# Side-chain substitutions in a minibinder against a YceI family protein

The target was a YceI family protein from Croceimicrobium.

Target sequence: MKKLFLFLLVLGQISLKAQNVDLEKSKVNFEISNLGFNTVEGSFSGLDGKLYLNMDAVHKSILKVCLEVNSIETGIAKRDEHLKSEDFFWLDKHPQICFNGDKFKYLGDHHWQVSGYLNIRGISKYITVALTYKDDILECEFMLNRFDYELGSDISTFTAGKEVEIKVHLEKKAA

Starting minibinder sequence: DEEMKEKYKKLAEKLIEIIDERIERGEVNLEDVIEILKDLIEIAGSDDSLAEKMYDLMERFDKFLKKNQ

Modelled complex:
């Protein structure tokens, strides 16, 4: 049984070595309206994955990134715990949020359009986002409807807005 | 300054209790509760215990709003 255990460890390490997203320099920020007058700001970290945008061979491009739901921070510890519950992200069943790029289009001047599957709370939706990629830094901003992913379905839109603004910052590891 | 911070915290906790009691009785003026919540959010900004109590109140207020749609 030692050989099977070593085999699993090696596979895990190989997966980590193939990933080129810098976990420490990459972050997702989000904003949502609260009570009509307030804005709740939060973040996710633990971003890991593969970022390869090739403007000379667009079809060879790769964008596969996951973040850790457990990394959520909104400034109130009790809110963070509630967001990890079944009412929202459901950490115990869906510990990661992942995007898998499918279709890539280079628009010139460091601008890209990427379509792919965004999986939140086990629900996968095909989305298209505009992003910039320059000097190994990817930046993206888009809106999503939290109800599309069953995030807080019983929370009124007055208490927590329907639309969530997402800002993504990804950096590649230094070579 | 320590005495003043403690005084504000106790005032905020009392306001939370009053709002919570009004929610239980169904005696809520939405405009008044929103104005008090604005003040509580500002007071709770750097106090973790008060912030958590405020979050609990907001959840109960949301349930009240949905019940009285």
């Amino acid at each position: 049984m030692k050989k099977l255990f070593l085999f699993l460890l090696v596979l895990g390490q190989i997966s980590l070595k193939a990933q080129n997203v810098d976990l420490e320099k990459s972050k997702v920020n989000f904003e949502i309206s609260n009570l009509g007058f307030n804005t709740v700001e939060g973040s996710f970290s633990g971003l890991d994955g593969k970022l390869y945008l090739n403007m000379d061979a667009v079809h060879k491009s790769i964008l596969k990134v996951c973040l850790e739901v457990n990394s959520i921070e909104t400034g109130i510890a009790k809110r963070d715990e509630h967001l990890k519950s079944e009412d929202f992200f459901w950490l115990d069943k869906h510990p990661q949020i992942c995007f898998n790029g499918d279709k890539f289009k280079y628009l010139g001047d460091h601008h890209w359009q990427v379509s792919g599957y965004l999986n939140i709370r086990g629900i996968s939706k095909y989305i298209t986002v505009a992003l910039t990629y320059k000097d190994d830094i990817l930046e993206c901003e888009f809106m999503l409807n939290r109800f599309d992913y069953e995030l807080g379905s019983d929370i009124s839109t007055f208490t927590a807005g329907k639309e969530v603004e997402i800002k993504v910052h990804l950096e590649k590891k230094a070579a | 300054d320590e005495e003043m911070k403690e005084k504000y915290k106790k005032l905020a906790e009392k306001l939370i209790e009053i709002i919570d009691e009004r929610i239980e009785r169904g005696e809520v003026n939405l405009e008044d509760v929103i104005e008090i919540l604005k003040d509580l959010i500002e007071i709770a900004g750097s106090d973790d215990s008060l912030a958590e109590k405020m979050y609990d109140l907001m959840e109960r207020f949301d349930k009240f709003l949905k019940k009285n749609q």

All structures and all changes in binding described here came from computation, not from measurement.

## Helix 3 and the target's K78

Round 1 tested L37T+E52Q+Y55W. The binder's L37, in helix 2, had rested against the target's L35. In helix 3, E52 had touched the target's K78, while Y55 had lain against the target's K78 and R79 and hydrogen-bonded to its H82. With these substitutions, the binder ended up with weaker predicted binding, and the starting design was retained. The variant could not be placed reliably on the target, so its contacts were unknown and no single substitution could be blamed.

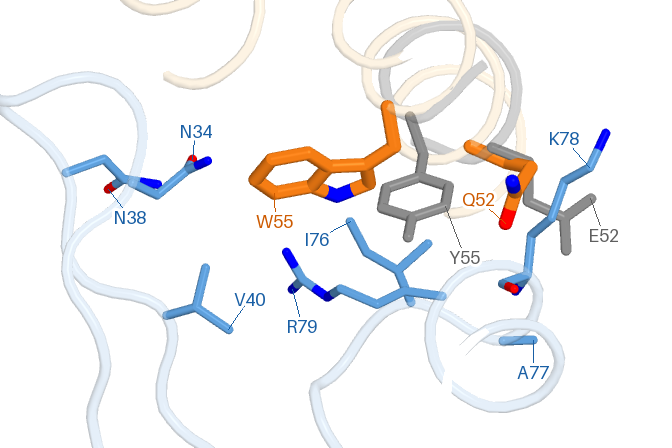
Y55W and E52Q, laid onto the earlier design's pose near the target's I76, A77, K78 and R79, with old side chains gray, new ones orange and target residues blue. Only one of the repeated predictions is pictured each time, with dashes for its possible hydrogen bonds; only those that persist from model to model count as bonds in the text.

Round 2 made E52N alone, at the glutamate that had leaned on the target's K78. Under E52N, predicted binding was better, and the variant became the best design so far. The asparagine still touched K78 and added a hydrogen bond to its backbone. A short amide apparently suited this spot better than a longer acid, even beside a lysine.

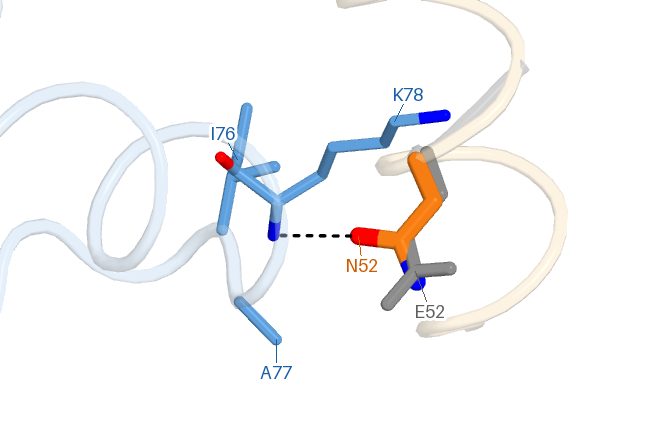
E52N beside the target's I76, A77 and K78.

Round 3 tried Y55E, replacing a tyrosine that had lain against the target's K78, R79 and H82 and hydrogen-bonded to the histidine. The Y55E variant was predicted to bind far worse and was dropped. No dependable pose emerged. Although an acid might have seemed a match for these basic neighbors, the site probably needed the broad ring and the reach of its hydroxyl.

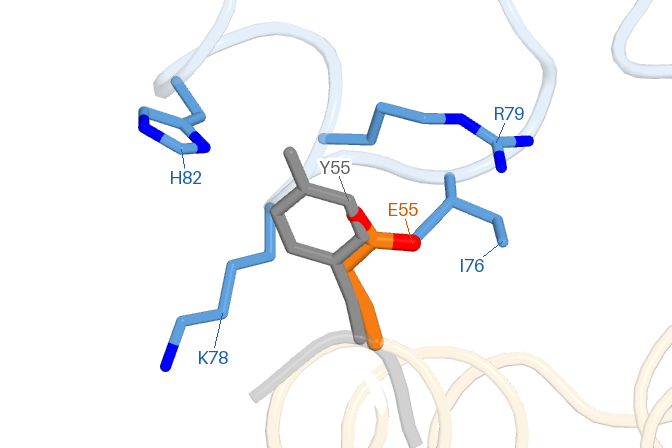
Y55E with the target's I76, K78, R79 and H82.

## Helix 2 and the target's L35 to N38

Round 4 introduced E35K at a helix 2 position that had made no lasting contact with the target. Owing to E35K, the modelled complex strengthened, and the substitution was carried forward. The lysine made no lasting contact either, so the contacts did not explain the gain. A change in the charge balance of this acidic binder was one possibility.

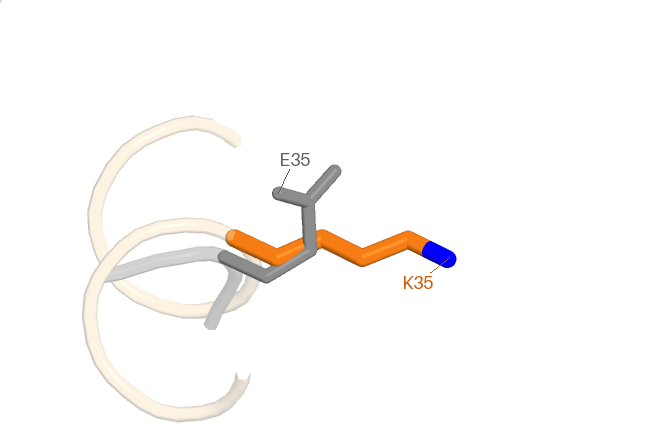
E35K, with no target residue close enough to be drawn.

Round 5 tested M58I in helix 3, where the methionine had met the target's L35. The binder ended up binding about as well as before in the prediction, and methionine stayed. Isoleucine reached the same leucine, suggesting that either nonpolar side chain could serve.

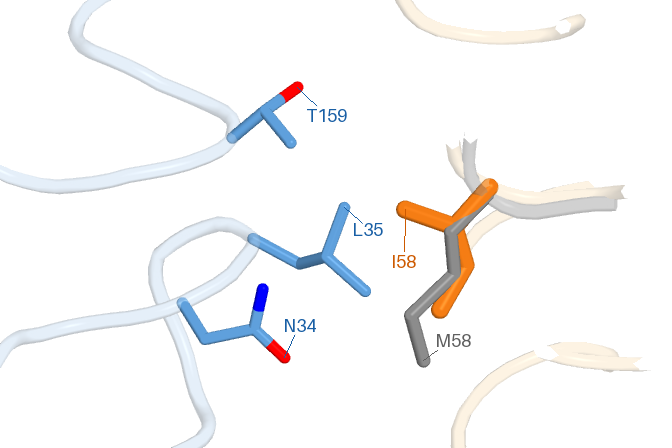
M58I near the target's N34, L35 and T159.

Round 6 made I41E in helix 2, whose isoleucine had rested on the target's F37 and N38. Under I41E, computed binding was far worse, and the variant was discarded. The glutamate hydrogen-bonded to N38 but no longer touched the target's F37, while the binder's M58 gained contact with the target's T159. In this design, the new contacts apparently did not repay the loss of nonpolar cover on the aromatic ring.

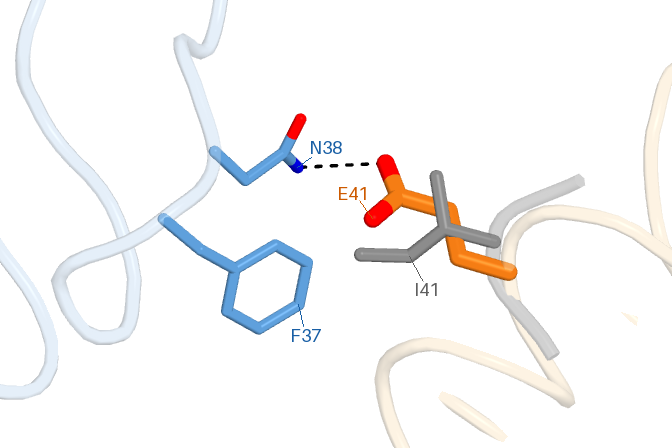
I41E facing the target's F37 and N38.

Round 7 tried L37F, at the binder leucine that had touched the target's L35. The L37F variant was a keeper, predicted to bind better than the best design so far. The new phenylalanine held on to L35 and also reached the target's own F37. Its larger ring probably buried more of this hydrophobic patch.

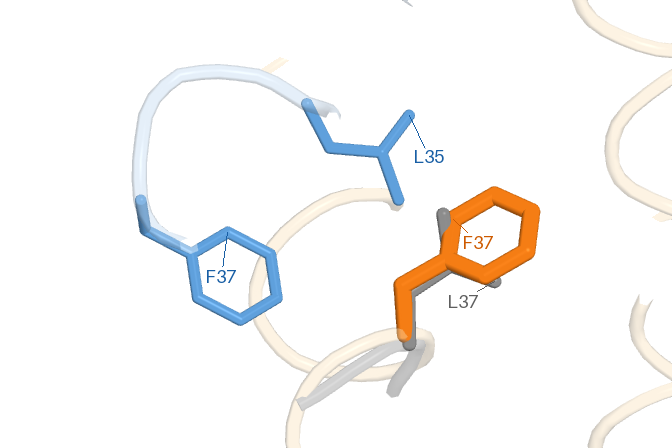
The binder's L37F with the target's L35 and F37.

## Along helix 3 and away from the interface

Round 8 combined A51K+E59L+L65Y, all in helix 3. A51 had touched the target's I76, E59 had lain against and hydrogen-bonded to the target's H82, and L65 had met the target's F158. Owing to this combination, the predicted complex strengthened, and all three were adopted. K51 kept I76 and added a hydrogen bond to the backbone of the target's G75. L59 stayed against H82 without the hydrogen bond, and Y65 covered the target's S156 as well as F158. The binder's M58 also picked up the target's T159. The longer reach at positions 51 and 65 plausibly helped, but credit belonged only to the set.

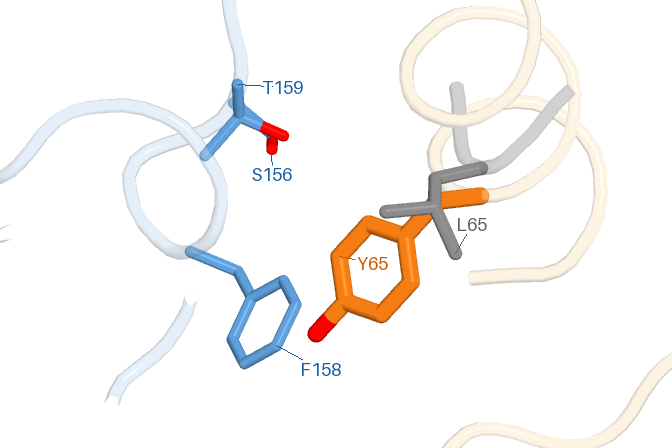
L65Y near the target's S156, F158 and T159.

Round 9 placed I18E in helix 1, where the isoleucine had no persistent contact with the target. As for I18E, the binder ended up with about the same predicted binding, and the substitution was not kept. The glutamate also stayed clear of the target, which probably explained why so sharp a chemical change mattered so little.

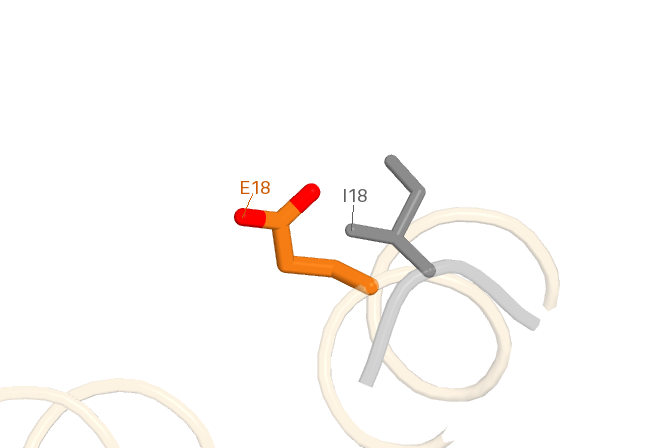
I18E, with no target residue near enough to appear.

Round 10 tested I34N+Y55Q+K66R. The binder's I34, in helix 2, had touched the target's F37 and F158, and Y55 had spanned the target's K78, R79 and H82. K66, near the end of helix 3, had lain along the target's D154 and S156, hydrogen-bonding to the backbone of D154. Under these substitutions, predicted binding was far worse, and none was retained. N34 kept the target's F37 but lost F158. Q55 kept K78 and R79 but lost H82 entirely, hydrogen bond included. R66 preserved the lysine's contacts and added the target's I155. The losses at positions 34 and 55 were the likelier causes, the latter in line with round 3, though this round could not separate them.

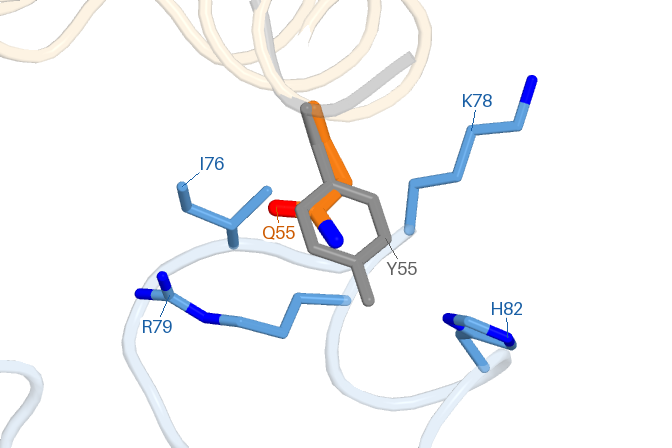
Y55Q with the target's I76, K78, R79 and H82.

Round 11 made D56E, lengthening a helix 3 aspartate that had touched the target's K78 and formed a salt bridge with it. The D56E variant brought no predicted gain or loss, and aspartate stayed. Glutamate kept both the contact and the salt bridge, presumably because the flexible lysine could meet an acid of either length.

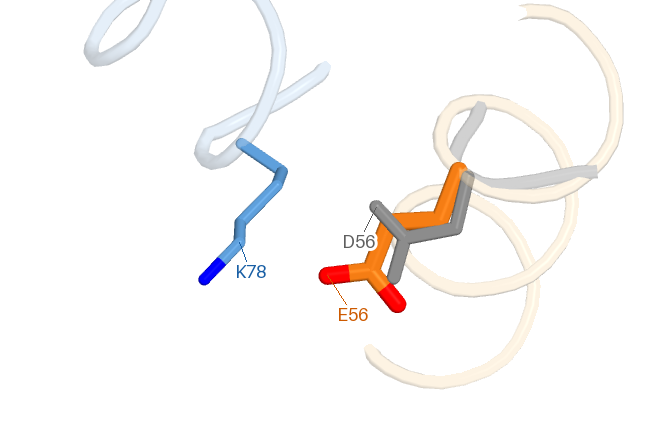
D56E opposite the target's K78.

## The target's F37 region and its D154 to T159 loop

Round 12 tried I34V, trimming the isoleucine that had contacted the target's F37 and F158. With I34V, the modelled complex stayed about as strong as before, and the best design so far was unchanged. Valine still touched both rings, unlike the asparagine of round 10. Nonpolar character seemed to count for more here than one extra carbon.

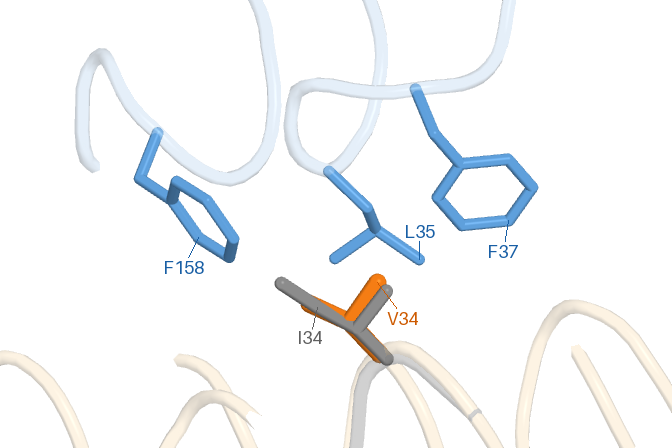
I34V near the target's L35, F37 and F158.

Round 13 introduced D62F in helix 3. The aspartate had nestled against the target's I155 and T159, hydrogen-bonding to S156, including its backbone, and to T159. As for D62F, the binder ended up binding far worse in the prediction, and the variant was set aside. The phenylalanine only grazed T159 and made none of those hydrogen bonds. Elsewhere, the binder's L30 and F61 lost the target's F158, and the binder's F37 lost the target's F37, although I34 gained the target's L35. The small carboxylate had probably anchored this loop, and a bulky ring in its place seemed to unsettle the neighboring hydrophobic contacts too.

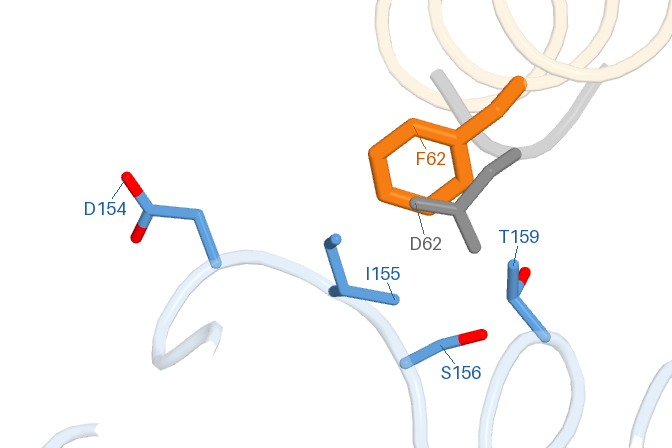
D62F beside the target's D154, I155, S156 and T159.

Round 14 combined M4L+I41E+D56E. The binder's M4, in helix 1, had made no steady contact, I41 had rested on the target's F37 and N38, and D56 had touched and formed a salt bridge with the target's K78. Under this combination, predicted binding was essentially unaffected, and it was not carried forward. L4 stayed off the target, E56 retained only the salt bridge, and E41 again traded its packing for a hydrogen bond to N38. The contacts did not explain why the large penalty of round 6 failed to recur. The substitutions adopted since then may have made position 41 less critical, or the accompanying ones may have compensated.

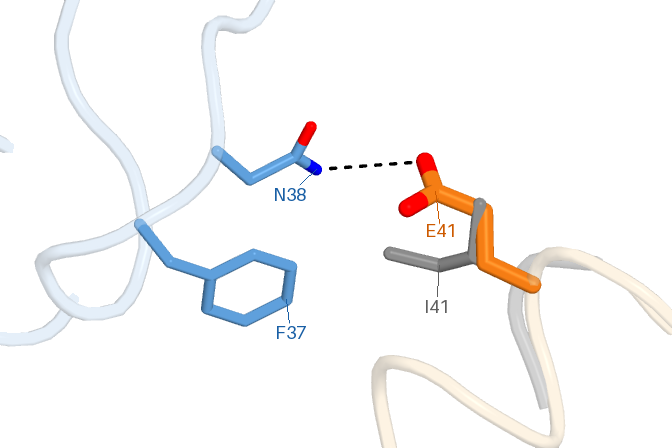
I41E alongside the target's F37 and N38.

Round 15 tested M54Y in helix 3, where the methionine had only brushed the target's I76. The M54Y variant showed neither gain nor loss in the prediction and was not adopted. The tyrosine skimmed the target's N34, L35, F37, N38 and I76, and the binder's F61 gained the target's L35. Such glancing contacts probably buried too little surface to matter.

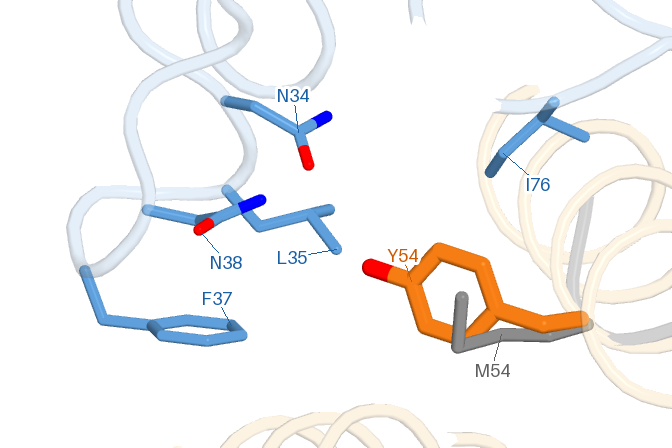
M54Y among the target's N34, L35, F37, N38 and I76.

## The interface as a whole

The best design overall came from round 8 and carried E35K+L37F+A51K+E52N+E59L+L65Y. It was predicted to bind far better than the starting design, and its interface was modelled with confidence.

Final sequence: DEEMKEKYKKLAEKLIEIIDERIERGEVNLEDVIKIFKDLIEIAGSDDSLKNKMYDLMLRFDKFYKKNQ

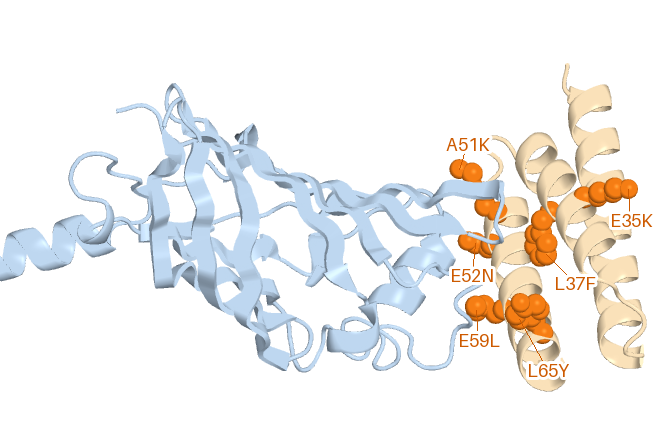
The whole final complex, with the target pale blue, the binder pale orange and the side chains that differ from the start as orange spheres.

Against the target's L35, F37 and F158, the predictions favored a hydrophobic binder face: phenylalanine at 37, isoleucine or valine at 34, and methionine or isoleucine at 58, supported by L30 and F61. Isoleucine was the safer choice at 41, where glutamate was costly in one setting and tolerated in another.

Along the target's G75 to H82, they favored tyrosine at binder position 55, asparagine at 52 to reach the backbone of K78, and either acid at 56 to meet its charge. At the target's D154 to T159 loop, they favored aspartate at 62, with K66 bonding to the backbone nearby. The binder's K51, L59 and Y65 were supported only as a group, and its K35 helped without a steady contact.

The predictions argued most clearly against giving up the binder's Y55, which fared worse in every variant that replaced it, and against exchanging the hydrogen bonds of its D62 for nonpolar bulk.